Researcher: The target is a GIY-YIG domain-containing protein from Nitrosotalea, possibly a single domain of it: MSYSDWMPFNKENIGKVPIKAGVYFLGSEHETTYIGASNNIHERLEEHMNSTDVCIKGTVSFCYHETLFPEAEEEKQLTAFQYEHGRLPKCNKSK

The starting binder is a nanobody, numbered sequentially along its chain: QVQLVESGGGLVQPGRSLRLSCAASGYTIRFYRMAWYRQAPGKQRELVASIFNSFFIKYADSVKGRFTISRDNGKNTVYLQMNSLKPEDTAVYYCNVGRNSYWGQGTQVTVSS

A model of the two together, with the target as the first chain:
Amino acid sequence: MSYSDWMPFNKENIGKVPIKAGVYFLGSEHETTYIGASNNIHERLEEHMNSTDVCIKGTVSFCYHETLFPEAEEEKQLTAFQYEHGRLPKCNKSK
Amino acid sequence: QVQLVESGGGLVQPGRSLRLSCAASGYTIRFYRMAWYRQAPGKQRELVASIFNSFFIKYADSVKGRFTISRDNGKNTVYLQMNSLKPEDTAVYYCNVGRNSYWGQGTQVTVSS
Repeated sequence: MSYSDWMPFNKENIGKVPIKAGVYFLGSEHETTYIGASNNIHERLEEHMNSTDVCIKGTVSFCYHETLFPEAEEEKQLTAFQYEHGRLPKCNKSK
Repeated sequence: QVQLVESGGGLVQPGRSLRLSCAASGYTIRFYRMAWYRQAPGKQRELVASIFNSFFIKYADSVKGRFTISRDNGKNTVYLQMNSLKPEDTAVYYCNVGRNSYWGQGTQVTVSS
């Protein structure tokens, strides 16, 4: 399965996200700010859209990848991000 | 590890065009800000263009309207289309990812009449 293109973080685009297991990326204007996984990425992205978390509220774009192994893929992507940036994404506070 | 290989440089006359490529391996570039820098002899390396995604692209003032950065995530490659080239664009061009300090060998662009 391939990754989606980045798209604006809004209700219309989240409505196109499949009800499937996968990983997703939230972004600011400058970088990926959160990497997460879920057995239902559609529902999880809706939750982030309505989030009161100040860090998450800064999200302006997102993309996703369907996978049967969302937790393994999330760990892989967080590890890769940390290797490239020397830190986790700013909204991923543990790990 | 990320490996970045620049190509597409050359010697061209003023007003002509070149397209630079940056092929990445080791990571999927889709999720990272990618950038082109250039360095002329005796000068500091300067940012030319950066792209996080298609909505968030930045250019140096000296190249706006002439250069276009783009990416092909399927080929894991970033491009710099350089139109209306001027002698002052002469430099070695490098691509870079995130805040990673990795720099490739670069590709030479020479604009001379």

Modeller: The structures and binding effects are all predicted rather than measured, and could be mistaken.

Researcher: Would F to V at binder position 52 be expected to raise or lower binding?

Modeller: Lower it, most likely. F52, in CDR2, lies against the target's W6, G27, H30, E31 and T32. With valine, no reliable binding pose emerges. A short, branched side chain probably cannot cover the surface that the flat ring spans. The starting sequence remains the working design.

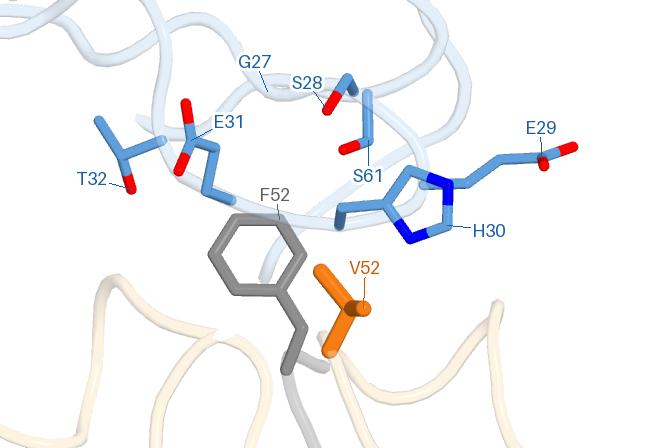
F to V at position 52 near target G27 and H30 to T32, with the old side chain gray, the new one orange and target residues blue. Here and below, any dashes link polar atoms that lie close in one sampled model; the description keeps to bonds found in a majority of the models.

Researcher: Does the design with R to G at position 99 bind more tightly?

Modeller: No, predicted binding is essentially unchanged. R99, in CDR3, has no lasting contact with the target, and glycine only grazes the target's H85. The arginine seems to contribute little, but removing it brings no gain here, so the substitution is not kept.

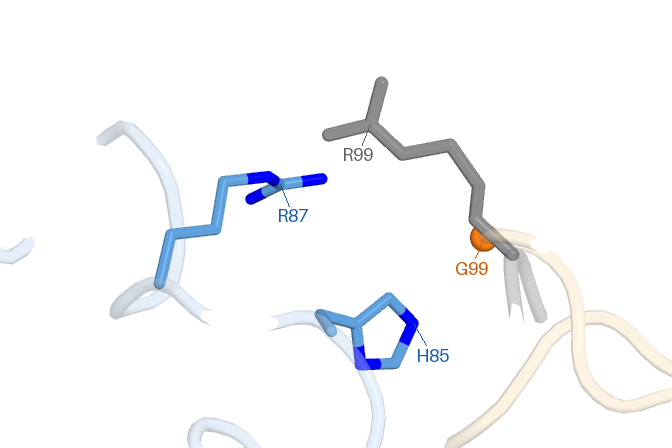
R to G at position 99, with target H85 and R87.

Researcher: Where does S to K at position 54 stand relative to the working design?

Modeller: Ahead of it in predicted binding. Neither serine nor lysine at this CDR2 position holds a steady contact with the target, so the contacts do not explain the gain. K54 joins the working design.

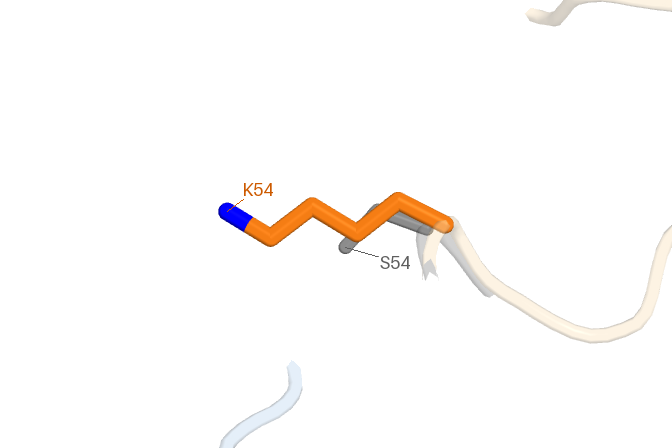
S to K at position 54, with no target residue close enough to be drawn.

Researcher: Is the binder improved by F to V at position 56?

Modeller: It appears not; predicted binding worsens sharply. F56, in CDR2, rests against the target's E29 and V60, and the valine design has no dependable pose. Valine is also hydrophobic, but it may be too short to reach both residues. F56 stays.

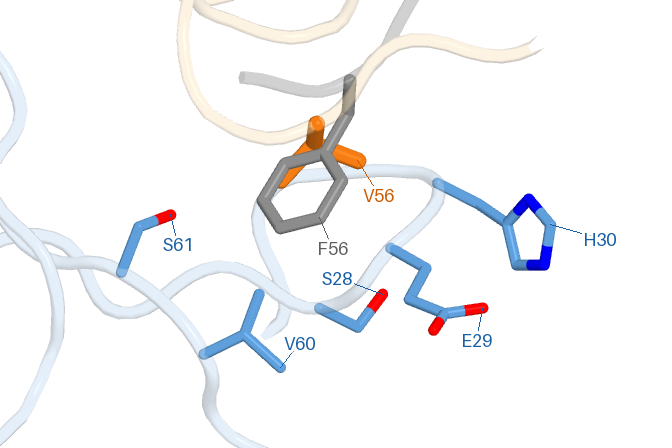
F to V at position 56, beside target E29, H30 and V60.

Researcher: Characterise the binding outcome of K to R at position 58.

Modeller: Essentially unchanged binding is predicted. Lysine and arginine both just brush the target's H30 from CDR2. Exchanging one long, positive side chain for another at the edge of the interface seems to matter little, and the working design keeps K58.

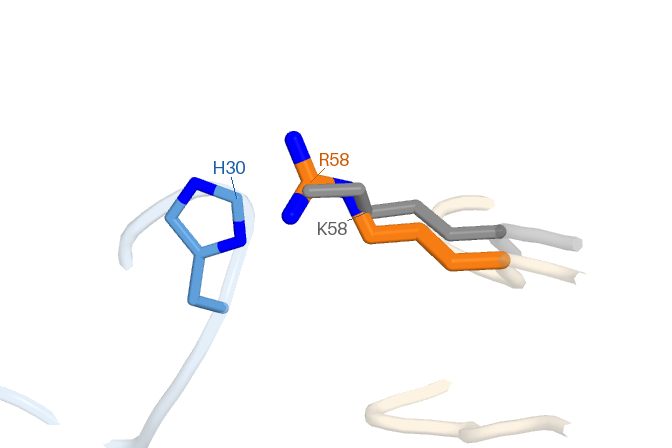
K to R at position 58, with target H30.

Researcher: Good or bad for binding: N to Y at position 53?

Modeller: Very bad, by the prediction. N53, in CDR2, sits against the target's W6 and hydrogen-bonds to its S61. With tyrosine, the complex cannot be placed with confidence. The large ring probably crowds a spot that suits a compact amide, and its hydroxyl would lie too far out to make the same bond. N53 stays.

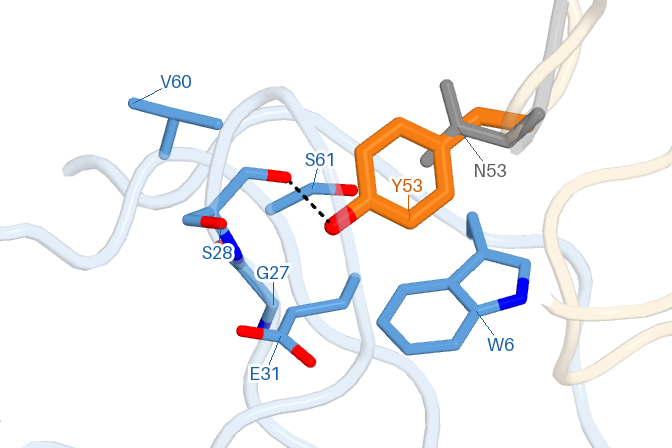
N to Y at position 53, with target residues including W6, V60 and S61.

Researcher: Would R to Y at position 99 be expected to strengthen or weaken binding?

Modeller: Strengthen it, most likely. In the working design, R99 skims the target's E84 and H85, whereas tyrosine skims H30 and E31. Elsewhere, the binder's Q1 gains a backbone hydrogen bond with target Y83, and its Y27 settles against target A80, while the salt bridge from binder R30 to target D5 disappears. Since the tyrosine itself touches so little, the benefit may come from a shift in how the nanobody sits. Y99 is carried forward alongside K54.

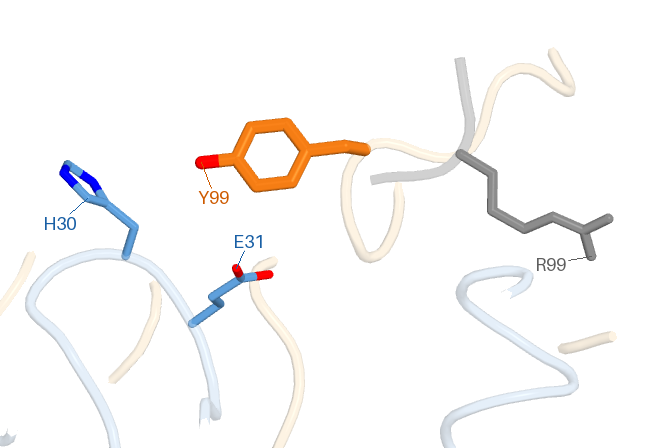
R to Y at position 99 near target H30 and E31, with the old binder laid onto the new pose.

Researcher: Does the design with F to L at position 56 bind the target more tightly?

Modeller: No; predicted binding is much weaker. The ring's packing against target E29 and V60 gives way to an uncertain pose. Leucine is longer than valine yet also falls far behind, which suggests that this site needs the reach or flat face of a ring as well as hydrophobicity. F56 is retained.

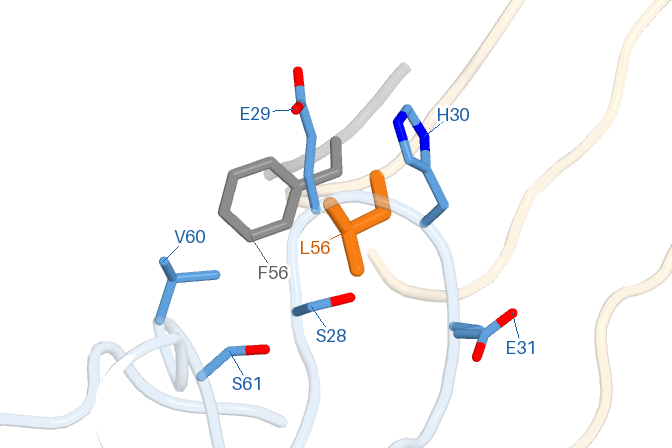
F to L at position 56, with target S28 to E31, V60 and S61.

Researcher: Where does K to P at position 54 stand against the working design?

Modeller: Far behind it in predicted binding. K54 now makes only glancing contact with the target's W6, yet the proline design finds no convincing pose. Proline restricts the backbone and lacks an amide hydrogen, so it may distort the loop that presents the binder's F52, N53, F55 and F56. K54 stays.

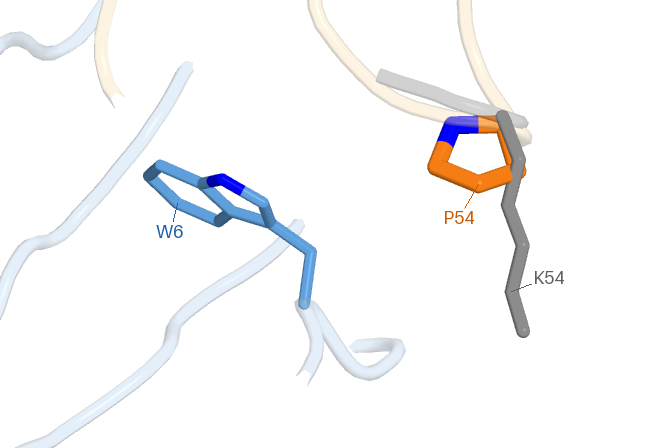
K to P at position 54, with target W6.

Researcher: Is the binder improved by F to Y at position 31?

Modeller: It appears so in the prediction. F31, in CDR1, packs against the target's Y3, F25 and C63 and makes a backbone hydrogen bond with T32. Tyrosine keeps the F25, C63 and T32 contacts and reaches Q77, though Y3 drops out in this comparison. Its hydroxyl may suit the polar glutamine at the rim of a largely hydrophobic patch, but no new hydrogen bond appears. Y31 enters the working design.

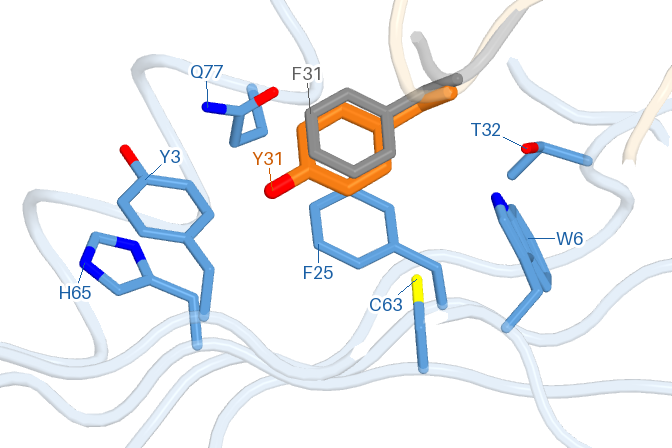
F to Y at position 31, among target Y3, F25, T32, C63 and Q77.

Researcher: Characterise the binding outcome of N to V at position 53.

Modeller: Severely impaired binding is predicted. Valine still packs against the target's W6, but the hydrogen bond to S61 is gone. Because valine is close to asparagine in size, this points to the polar amide as the important feature. The working design keeps N53.

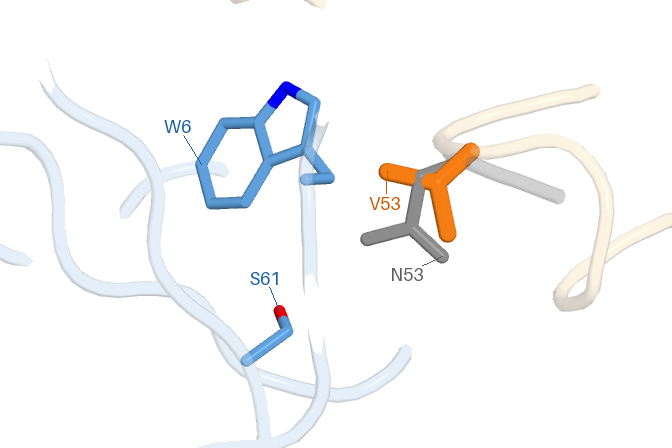
N to V at position 53, with target W6 and S61.

Researcher: Good or bad for binding: Y to G at position 99?

Modeller: Good, according to the prediction. The tyrosine's light touch on target H30 and E31 disappears, and glycine makes no steady contact. However, the binder's R33, in CDR1, gains a hydrogen bond to the backbone of target H30, perhaps because removing the ring leaves it room.

Glycine was no better than arginine in the starting design, yet here it beats the tyrosine that beat arginine. Its value may depend on K54 and Y31, which have arrived since. G99 replaces Y99 in the working design.

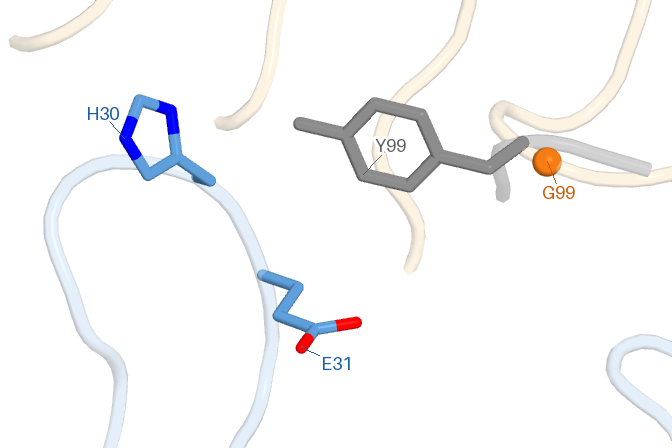
Y to G at position 99, with target H30 and E31.

Researcher: Would N to G at position 53 be expected to raise or lower binding?

Modeller: Lower it a great deal, most likely. Glycine has no side chain to rest on target W6 or bond to S61, and no trustworthy pose results. Larger, similar-sized and smaller replacements all do badly, consistent with a need for a compact polar group here. N53 stays.

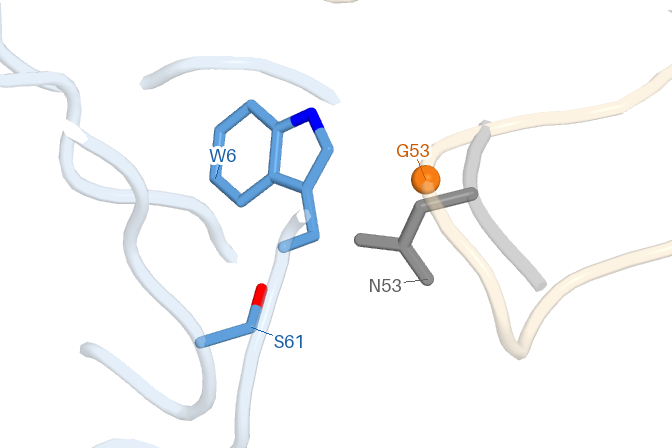
N to G at position 53, beside target W6 and S61.

Researcher: Does the design with N to H at position 100 bind more tightly?

Modeller: No; it is predicted to bind far more weakly. In the working design, N100 in CDR3 hydrogen-bonds to both the backbone and the side chain of the target's E84, which lies in a helix. Histidine merely grazes E84, and the binder's V2 also loses its backbone hydrogen bond with that residue. Histidine can form hydrogen bonds, but its ring apparently cannot match the amide's geometry. N100 is kept.

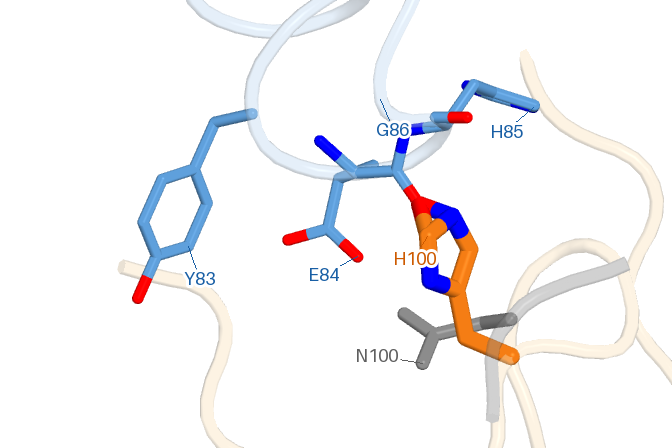
N to H at position 100, with target Y83 to G86.

Researcher: Where does N to G at position 100 stand relative to the working design?

Modeller: Far behind, as modelled. Glycine gives up the hydrogen bonds to target E84 and only brushes E84 and H85. Binder V2 loses its backbone bond with E84, and binder Y27 leaves target A80.

New contacts do form: binder Y32 hydrogen-bonds to the backbone of target F81, binder G98 makes a backbone bond with target H85, and binder Y102 lies against E84. They apparently cannot make up for the arrangement around the asparagine, so N100 remains.

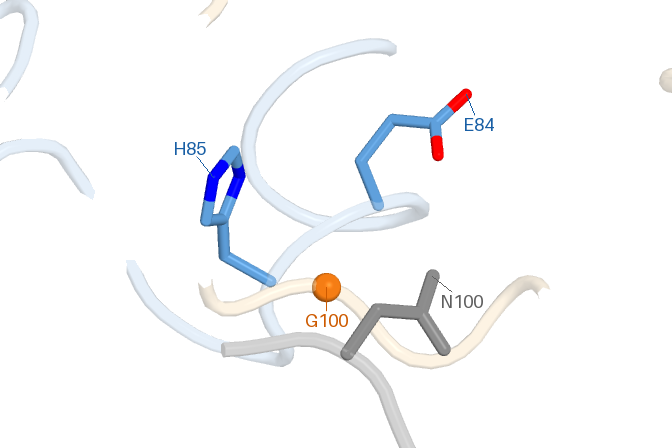
N to G at position 100, with target E84 and H85.

Researcher: Is the binder improved by N to Y at position 100?

Modeller: It appears not; predicted binding drops steeply. Tyrosine holds no steady contact with the target. Binder V2 loses both its backbone bond and its packing with target E84, and binder Y27 again loses target A80. Every replacement tried here breaks the bonds from both position 100 and V2 to E84, suggesting that asparagine also helps hold the nanobody's N-terminus against the helix. N100 stays.

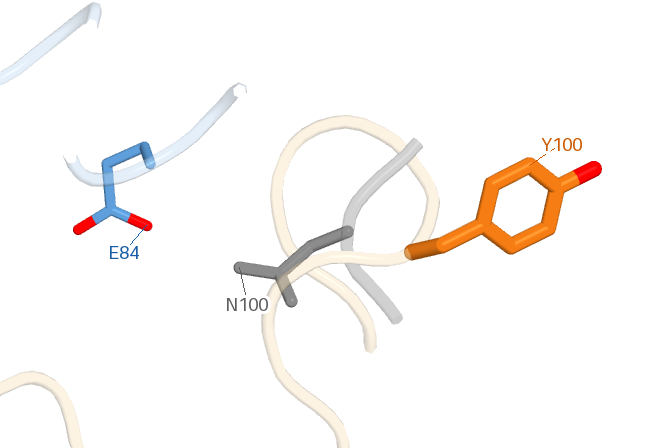
N to Y at position 100, with target E84.

Researcher: Characterise the binding outcome of Y to V at position 31.

Modeller: Predicted binding is about unchanged. In this comparison, Y31 packs against the target's Y3, F25, C63 and Q77. Valine keeps Y3, F25 and the backbone hydrogen bond with T32, and picks up W6 while losing C63 and Q77. Binder Q1 also gains packing and a further hydrogen bond with target Y83, and binder T28 meets target Y3. These gains may offset the losses, so neither a ring nor contact with Q77 seems essential. The working design keeps Y31.

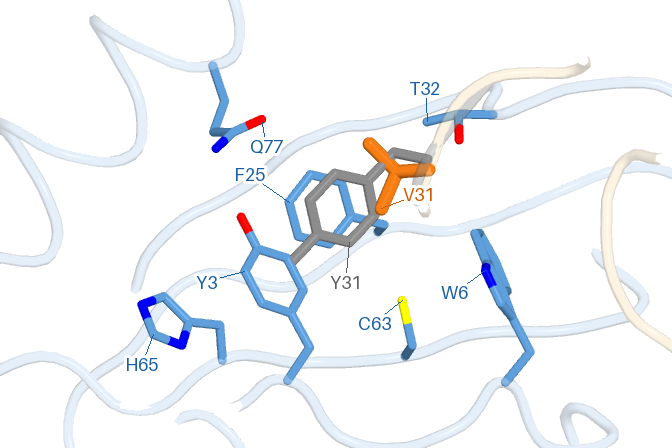
Y to V at position 31, among target Y3, W6, F25, T32, C63 and Q77.

Researcher: Which design comes out best overall?

Modeller: The one combining F to Y at position 31, S to K at position 54 and R to G at position 99. It is predicted to bind far better than the starting nanobody, with moderate confidence in the modelled interface.

Its sequence is: QVQLVESGGGLVQPGRSLRLSCAASGYTIRYYRMAWYRQAPGKQRELVASIFNKFFIKYADSVKGRFTISRDNGKNTVYLQMNSLKPEDTAVYYCNVGGNSYWGQGTQVTVSS

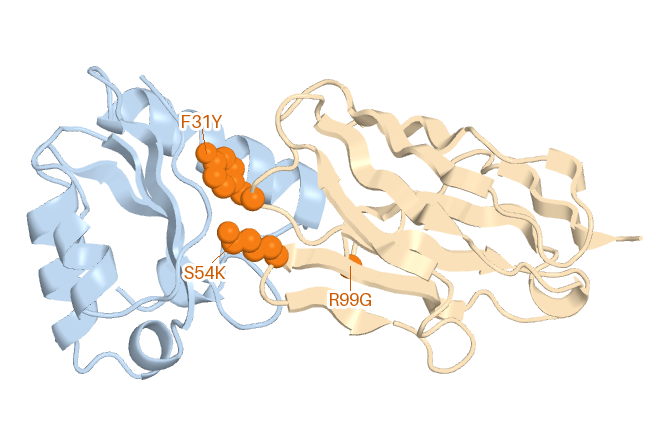
The whole final complex, with the target pale blue, the binder pale orange and side chains that differ from the start as orange spheres.

Researcher: What does this target want from a binder?

Modeller: In CDR2, the predictions favor an aromatic ring at position 52, over target W6, G27 and H30 to T32, and another at 56, against target E29 and V60. They favor asparagine at 53, bonding to target S61, and at 100 in CDR3, bonding to target E84. Binder position 31 takes tyrosine or valine against the patch around target Y3 and F25.

Binder R30, Y32 and F55 also meet the target, at Y3 and W6, at F81, E84 and H85, and at M7 and P8 respectively. These positions go untested, as do the binder's Q1, V2, Y27 and R33, which add further contacts.

Away from the main contacts, the predictions favor lysine at 54 and, in this combination, glycine at 99, while lysine and arginine serve equally at 58. They argue against trading the rings at 52 and 56 for smaller aliphatic side chains, putting proline at 54, or giving up the asparagine hydrogen bonds at 53 and 100.